Substitutions in a nanobody designed against barstar

The target is barstar (barnase inhibitor) from Bacteroidales.

Target sequence: MKTGEFYFIDNISEIESENNLYVVKLNNNYTTEEELLNEYYLLLQLPLYFGFNWDALYDCLKDFHWIKQKDIIIYHERLPQLEKNDLRIYLEILHDTVIHWRKYEEHNFNVYFNLKDYSTAQQVIG

Starting nanobody, numbered sequentially along the chain: QVQLQESGGGLVQAGGSLRLSCAASGRTDDITVEGWFRQAPGKEREFVAAVFVNDGRTYNADSVKGRFTISRDNAKNTVSLQMNSLKPEDTAVYYCAAVTTDRRSNIIEAYWGQGTQVTVSS

The two are predicted to dock like this:
Amino acid sequence: MKTGEFYFIDNISEIESENNLYVVKLNNNYTTEEELLNEYYLLLQLPLYFGFNWDALYDCLKDFHWIKQKDIIIYHERLPQLEKNDLRIYLEILHDTVIHWRKYEEHNFNVYFNLKDYSTAQQVIG
Amino acid sequence: QVQLQESGGGLVQAGGSLRLSCAASGRTDDITVEGWFRQAPGKEREFVAAVFVNDGRTYNADSVKGRFTISRDNAKNTVSLQMNSLKPEDTAVYYCAAVTTDRRSNIIEAYWGQGTQVTVSS
């Protein structure tokens, strides 16, 4: 299922696998910006000088020059349990990153959420 | 699924040394990167060091360069952090982390240990 710029699926196996695919699974409930950003740092091999804030995350997601795979997918097992304003900022960053990569050929970038979180995600984006 | 267990933490005098170990169990064949993070009271968790399983490349944070050495024993699925010339500012809970890459699906996941306390006294 696709709604707006995001996909909502029951199971990560619904994501089709290709030889040139980089799929990041965020599989824990994150309650702080710090927890989520540390996960991104590890999973996306972000630069050592990464600033650990939302602006720094957005800059890195628009770059990806260190990732070889053309297709980059972020899958959320569950929606992060951030404070509502932080969750809105996070979802806006992801949305803008999806739109950003439509303009460039180096990567395809797509974001997936679990169907269990569809209603909550829609309320935040609203 | 991967479980990580840290050991080797404790109390040490400034200038001293400790060796941390992290044992991995479960689907360990999928591990592609292992590393250490630390978190001091009231501060953000920060990267310390990482090692790539395939080729043994390592990365260290600037704050620990020359003092800490990460190494991996592939046969035992154990990663170690040798910490020398310890300073009071190295006091933190040290967390082991692992990244897995599923060969069939290419899904990348992170796993974390529960942490081990390192205290460096003056």

All structures here are computer models, and the binding outcomes drawn from them are predictions, not measurements.

We begin with V33→R, in the binder's CDR1, where the valine makes no steady contact with the target. The predicted effect is a tighter hold. The arginine hydrogen-bonds to the backbone of target L42 and packs against target Q45, so its longer reach may let it engage a surface that valine misses. This variant becomes the working design.

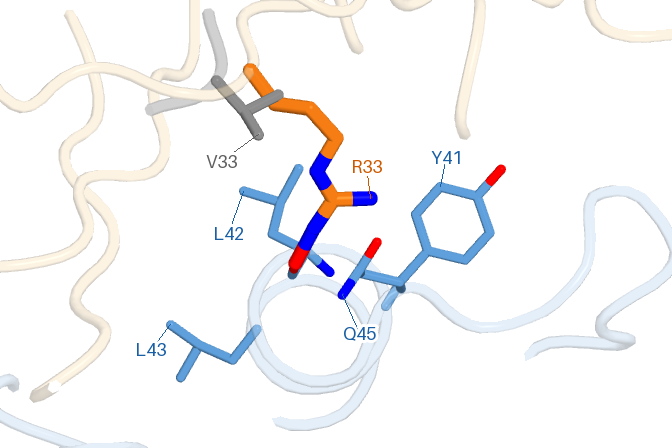
V33→R beside target Y41, L42, L43 and Q45, with the old side chain gray, the new one orange and target residues blue. Each close-up shows one of several predicted models, with close polar atoms joined by dashes; the description keeps to bonds found in a majority of the models.

In CDR3, the binder's N106 only grazes target V23. For N106→P, the modeled effect on binding is unfavorable. The proline packs against target L21 and V23 and forms a backbone hydrogen bond with V23, but framework residues Q39 and R45 lose their hydrogen bonds to target E34. A local gain seems to be paid for elsewhere, perhaps because the stiffer loop shifts the whole binder. We keep N106.

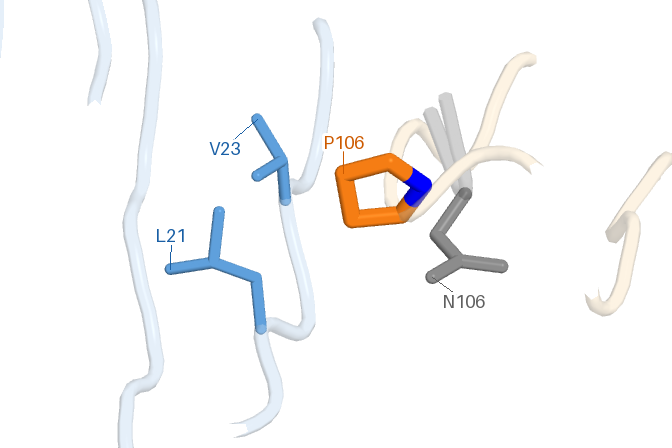
N106→P with target L21 and V23.

The next CDR3 residue, I107, rests against target I12 and K25. Placed in the working design, I107→V appears inconsequential for predicted binding. Valine touches the same two residues. It is one carbon smaller but shares isoleucine's branch at the beta carbon, which may be enough to preserve the fit. The working design is unchanged.

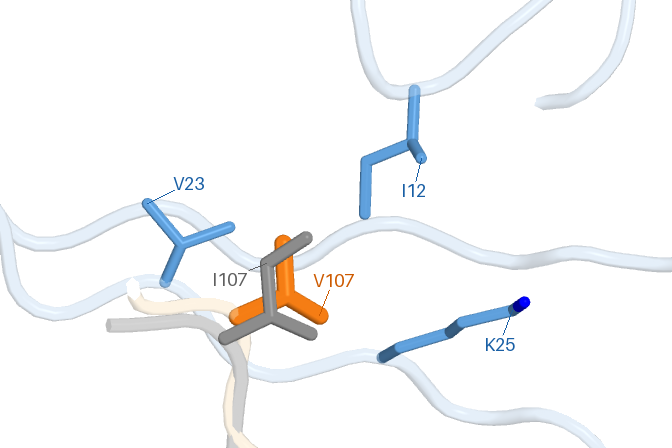
I107→V with target I12, V23 and K25.

Consider V99→W, at a CDR3 position that packs against L42 on a target helix. Relative to the working design, predicted affinity is sharply lowered. The variant cannot be placed on the target with confidence, so there are no new contacts to interpret. The likely trouble is that the large indole ring does not fit where valine sits, and we discard it.

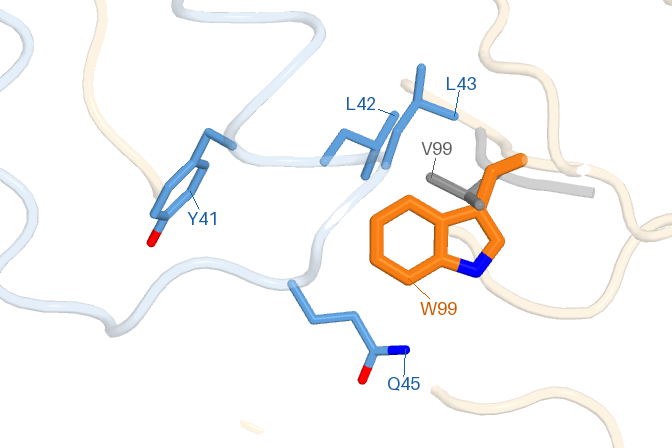
V99→W with target Y41, L42, L43 and Q45.

The binder's E109, also in CDR3, packs against target K25, forms a salt bridge with it, and hydrogen-bonds to target N27. Under E109→A, the interface is expected to become weaker. Alanine merely brushes target K25, N27 and L43. A methyl group can supply neither a charge nor a hydrogen bond, which probably accounts for the loss. The glutamate stays.

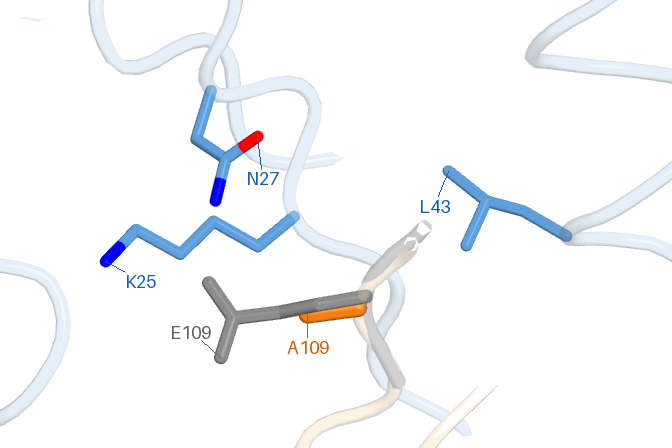
E109→A with target K25, N27 and L43.

We return to the binder's V99 and its contact with target L42. V99→Y shifts predicted binding unfavorably, and by a wide margin. As with tryptophan, no reliable bound arrangement emerges. Two aromatic residues giving the same result suggests that space here is limited, however well such rings pack on leucine in other settings. We keep valine.

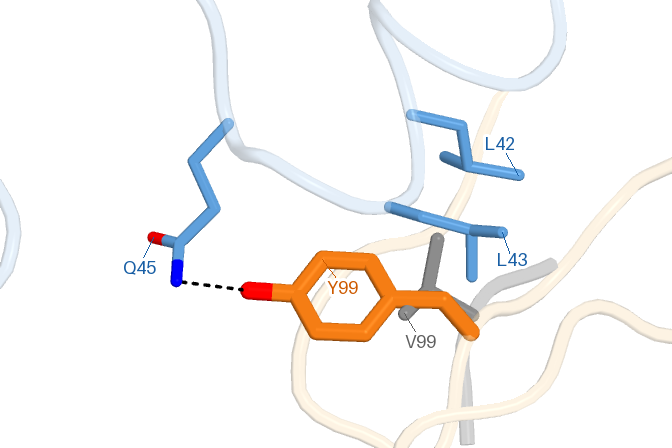
V99→Y with target L42, L43 and Q45.

The next substitution is E34→M in the binder's CDR1, where the glutamate has no lasting contact with the target. The modeled hold is neither tighter nor looser. Methionine makes no lasting contact either, so the exchange of a charged side chain for a nonpolar one presumably happens too far from the target to matter. It is not carried forward.

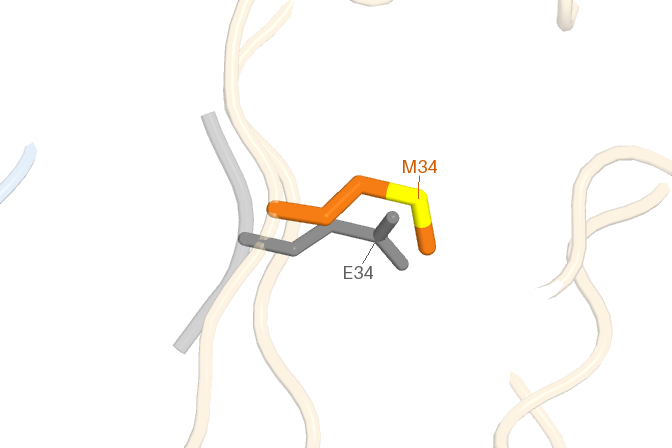
E34→M in the binder, with no target residue close enough to be drawn.

The binder's Y59, in CDR2, also lacks a steady partner on the target. For Y59→F, which removes the hydroxyl, the computed effect on binding is essentially null. The phenylalanine does pack against target L48, a reasonable pairing of nonpolar groups, but that contact apparently adds little. Y59 remains.

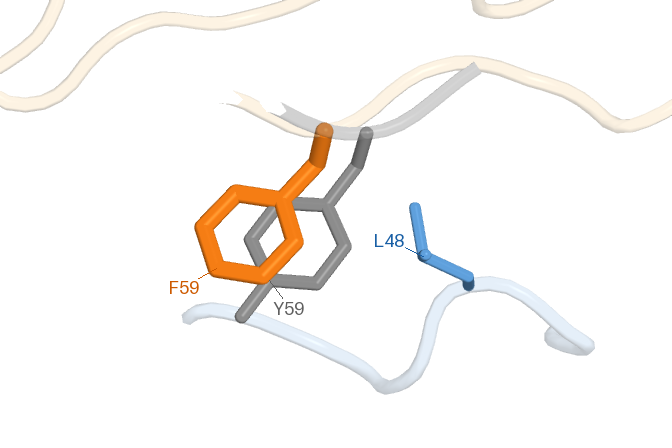
Y59→F with target L48.

E109→R reverses the charge of the binder residue that pairs with target K25 and hydrogen-bonds to target N27. In the models, this proves strongly unfavorable to binding, and no dependable complex is obtained. Arginine would put a positive charge beside the lysine, plausibly turning attraction into repulsion. That would explain why reversing the charge costs more than removing it with alanine. We retain E109.

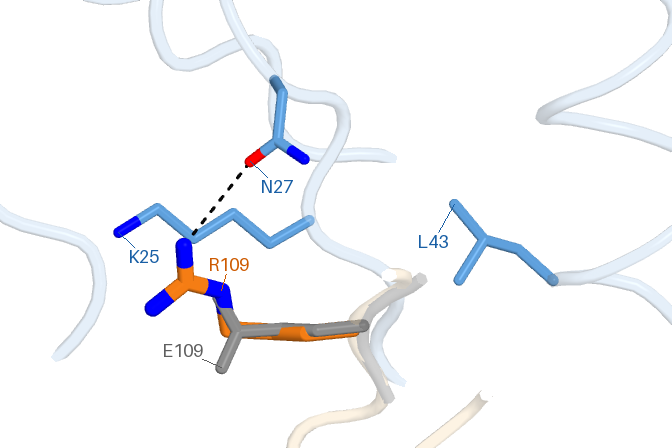
E109→R with target K25, N27 and L43.

Now take V99→A, which shrinks the binder side chain lying against target L42. Predicted affinity is neither raised nor lowered. Alanine still reaches L42, while the framework contacts rearrange: binder R45, for example, trades a backbone hydrogen bond with target E34 for one with target N38. Position 99 thus seems to tolerate a smaller residue far more readily than a bulky one. The working design keeps V99.

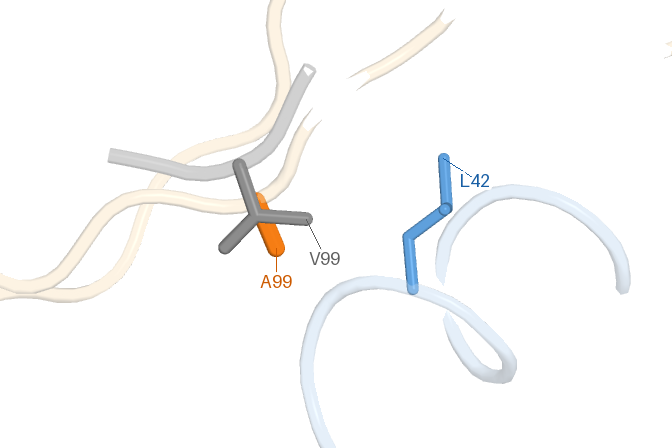
V99→A with target L42.

I107→L replaces the binder isoleucine that packs on target I12 and K25 with its isomer. The interface is predicted to become much weaker. Leucine touches the same two residues, so the contacts do not explain the drop. One possibility is that beta branching, present in isoleucine and valine but absent in leucine, helps hold this stretch of CDR3 extended against the target's strand. I107 stays.

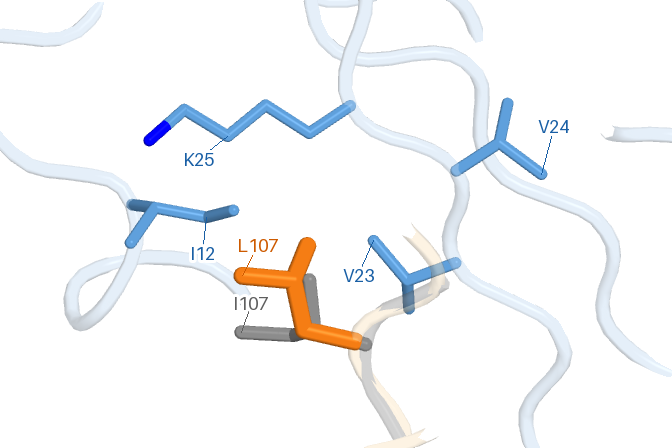
I107→L with target I12, V23, V24 and K25.

The binder's R33 hydrogen-bonds to the backbone of target L42 and packs against target Q45. R33→L leaves predicted binding about where it was. Leucine makes only glancing contact with L42, and binder I107 picks up packing on target V23. This qualifies our reading of V33→R: the arginine's particular contacts seem dispensable, and what the two residues share may simply be a longer side chain than valine's. We keep R33.

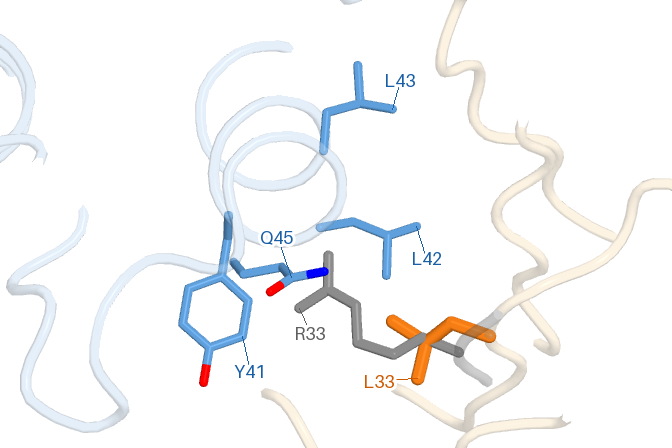
R33→L with target Y41, L42, L43 and Q45.

The binder's I108, in CDR3, packs on target Y22 and V24, and its backbone hydrogen-bonds to the backbones of target V23 and K25. With I108→P, the predicted hold is far looser, and the models yield no trustworthy complex. Proline has no amide hydrogen to donate and restricts the backbone, so it probably breaks this strand-like pairing. The variant is dropped.

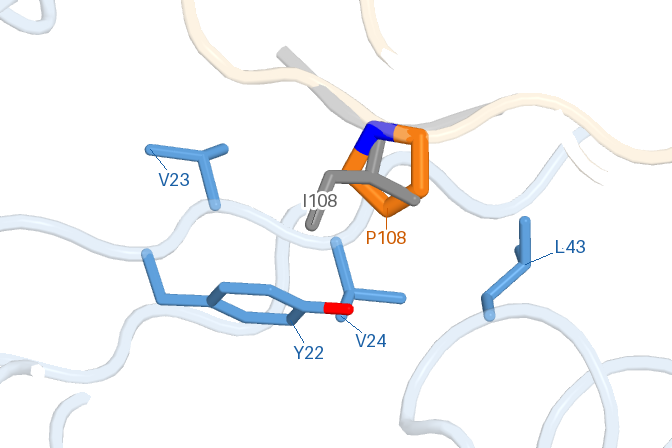
I108→P with target Y22, V23, V24 and L43.

In CDR2, the binder's F52 makes only marginal contact with target Q45. For F52→E, the computed effect on binding is favorable. The glutamate is also only just in touch with Q45. Elsewhere, binder I108 gains packing on target V23, while binder Q39 and A110 lose contacts with target E34 and L42, respectively. These changes do not clearly explain the gain, though a polar residue may suit this edge of the interface better than an aromatic ring. The working design is now V33→R + F52→E.

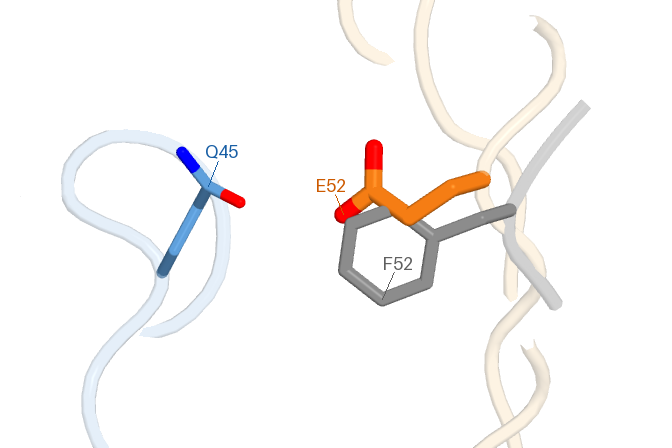
F52→E with target Q45.

On this new background we revisit I107→L, with the binder's isoleucine still packed against target I12 and K25. The substitution again appears unfavorable to modeled binding, though less severely. Leucine keeps both contacts and adds target V23, while framework residue E44 comes close to the like-charged target E34. That repulsion may contribute, but a loss on both backgrounds points to leucine's shape as the common cause. We keep isoleucine.

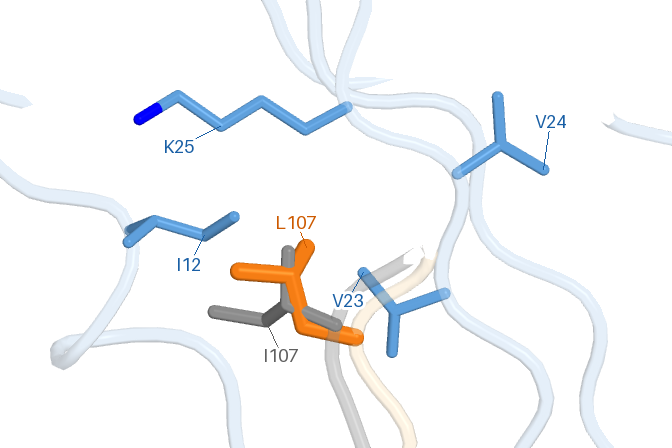
I107→L in the design carrying E52, with target I12, V23, V24 and K25.

Consider I108→R, where the binder's isoleucine now packs on target Y22, V23 and V24 and pairs through its backbone with target V23 and K25. Predicted affinity is raised. Arginine preserves the backbone pairing and both packs against Y22 and hydrogen-bonds to it, while giving up the packing on the two valines. Binder R33 also gains a hydrogen bond to the backbone of target Y41, and binder V99 and I107 gain packing on target L43 and V23, respectively. Arginine's long aliphatic stem and polar tip likely suit a tyrosine, which offers both a ring and a hydroxyl. R108 joins the working design.

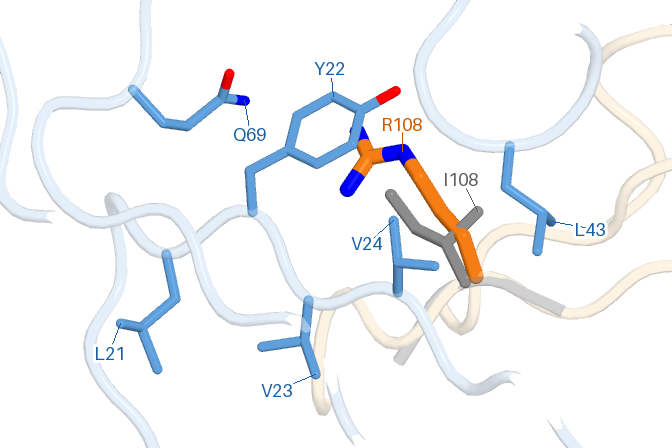
I108→R with target L21, Y22, V23, V24, L43 and Q69.

The binder's A110, in CDR3, packs against target L43. Under A110→V, the interface is expected to become neither stronger nor weaker. Valine contacts target E39 and L42 as well as L43, but binder V99 loses its own contact with L43. The added bulk seems to redistribute packing without improving it, so A110 stays.

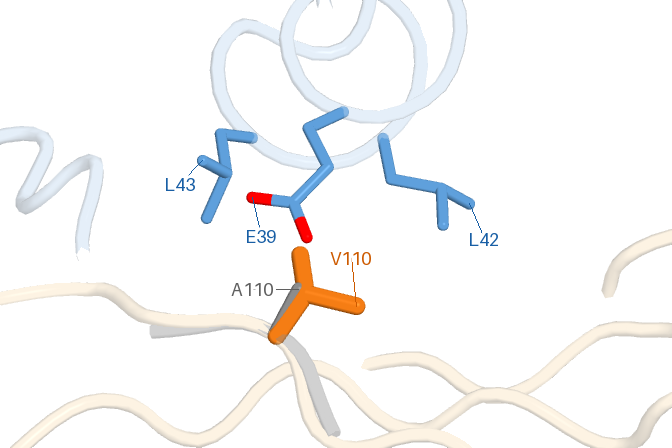
A110→V with target E39, L42 and L43.

The best design overall is V33→R + F52→E + I108→R. It is predicted to bind far better than the starting nanobody, and its interface is modeled with confidence. In this complex, binder E52 forms a hydrogen bond with target Q45.

Final sequence: QVQLQESGGGLVQAGGSLRLSCAASGRTDDITREGWFRQAPGKEREFVAAVEVNDGRTYNADSVKGRFTISRDNAKNTVSLQMNSLKPEDTAVYYCAAVTTDRRSNIREAYWGQGTQVTVSS

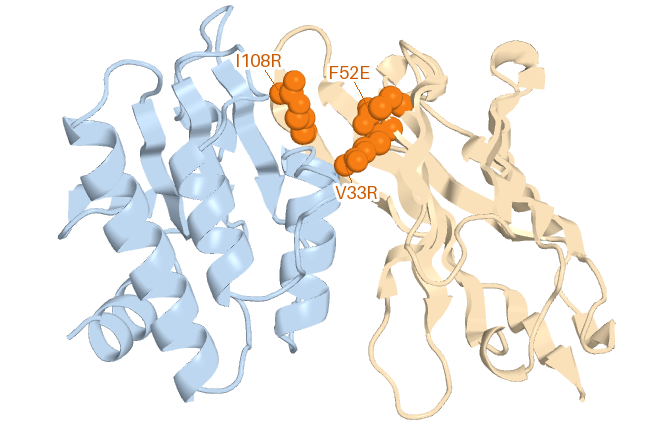
The whole final complex, with the target pale blue, the binder pale orange and the side chains that differ from the start as orange spheres.

The predictions favor a binder that engages two neighboring surfaces of this target. The first is the strand from Y22 to K25, met by binder positions 107 to 109. Position 107 does best with a beta-branched residue, isoleucine or valine, against target I12 and K25. Position 108 needs a backbone able to pair with target V23 and K25, and benefits from an arginine that engages target Y22. Position 109 favors glutamate, facing target K25 and N27.

The second surface is the helix bearing target L42 and L43. Small nonpolar residues, valine or alanine, suit binder positions 99 and 110 here. Framework residues F37, F47 and W112 add aromatic packing along this helix, although none was varied. Near target Q45, the models favor arginine at binder position 33, with leucine about as good, and glutamate over phenylalanine at binder position 52.

The predictions argue against bulky aromatics at binder position 99, proline at 106 or 108, leucine at 107, and removing or reversing the negative charge at 109. They also give little reason to add contacts for their own sake, since the extra packing from F59 or V110 brings no computed gain.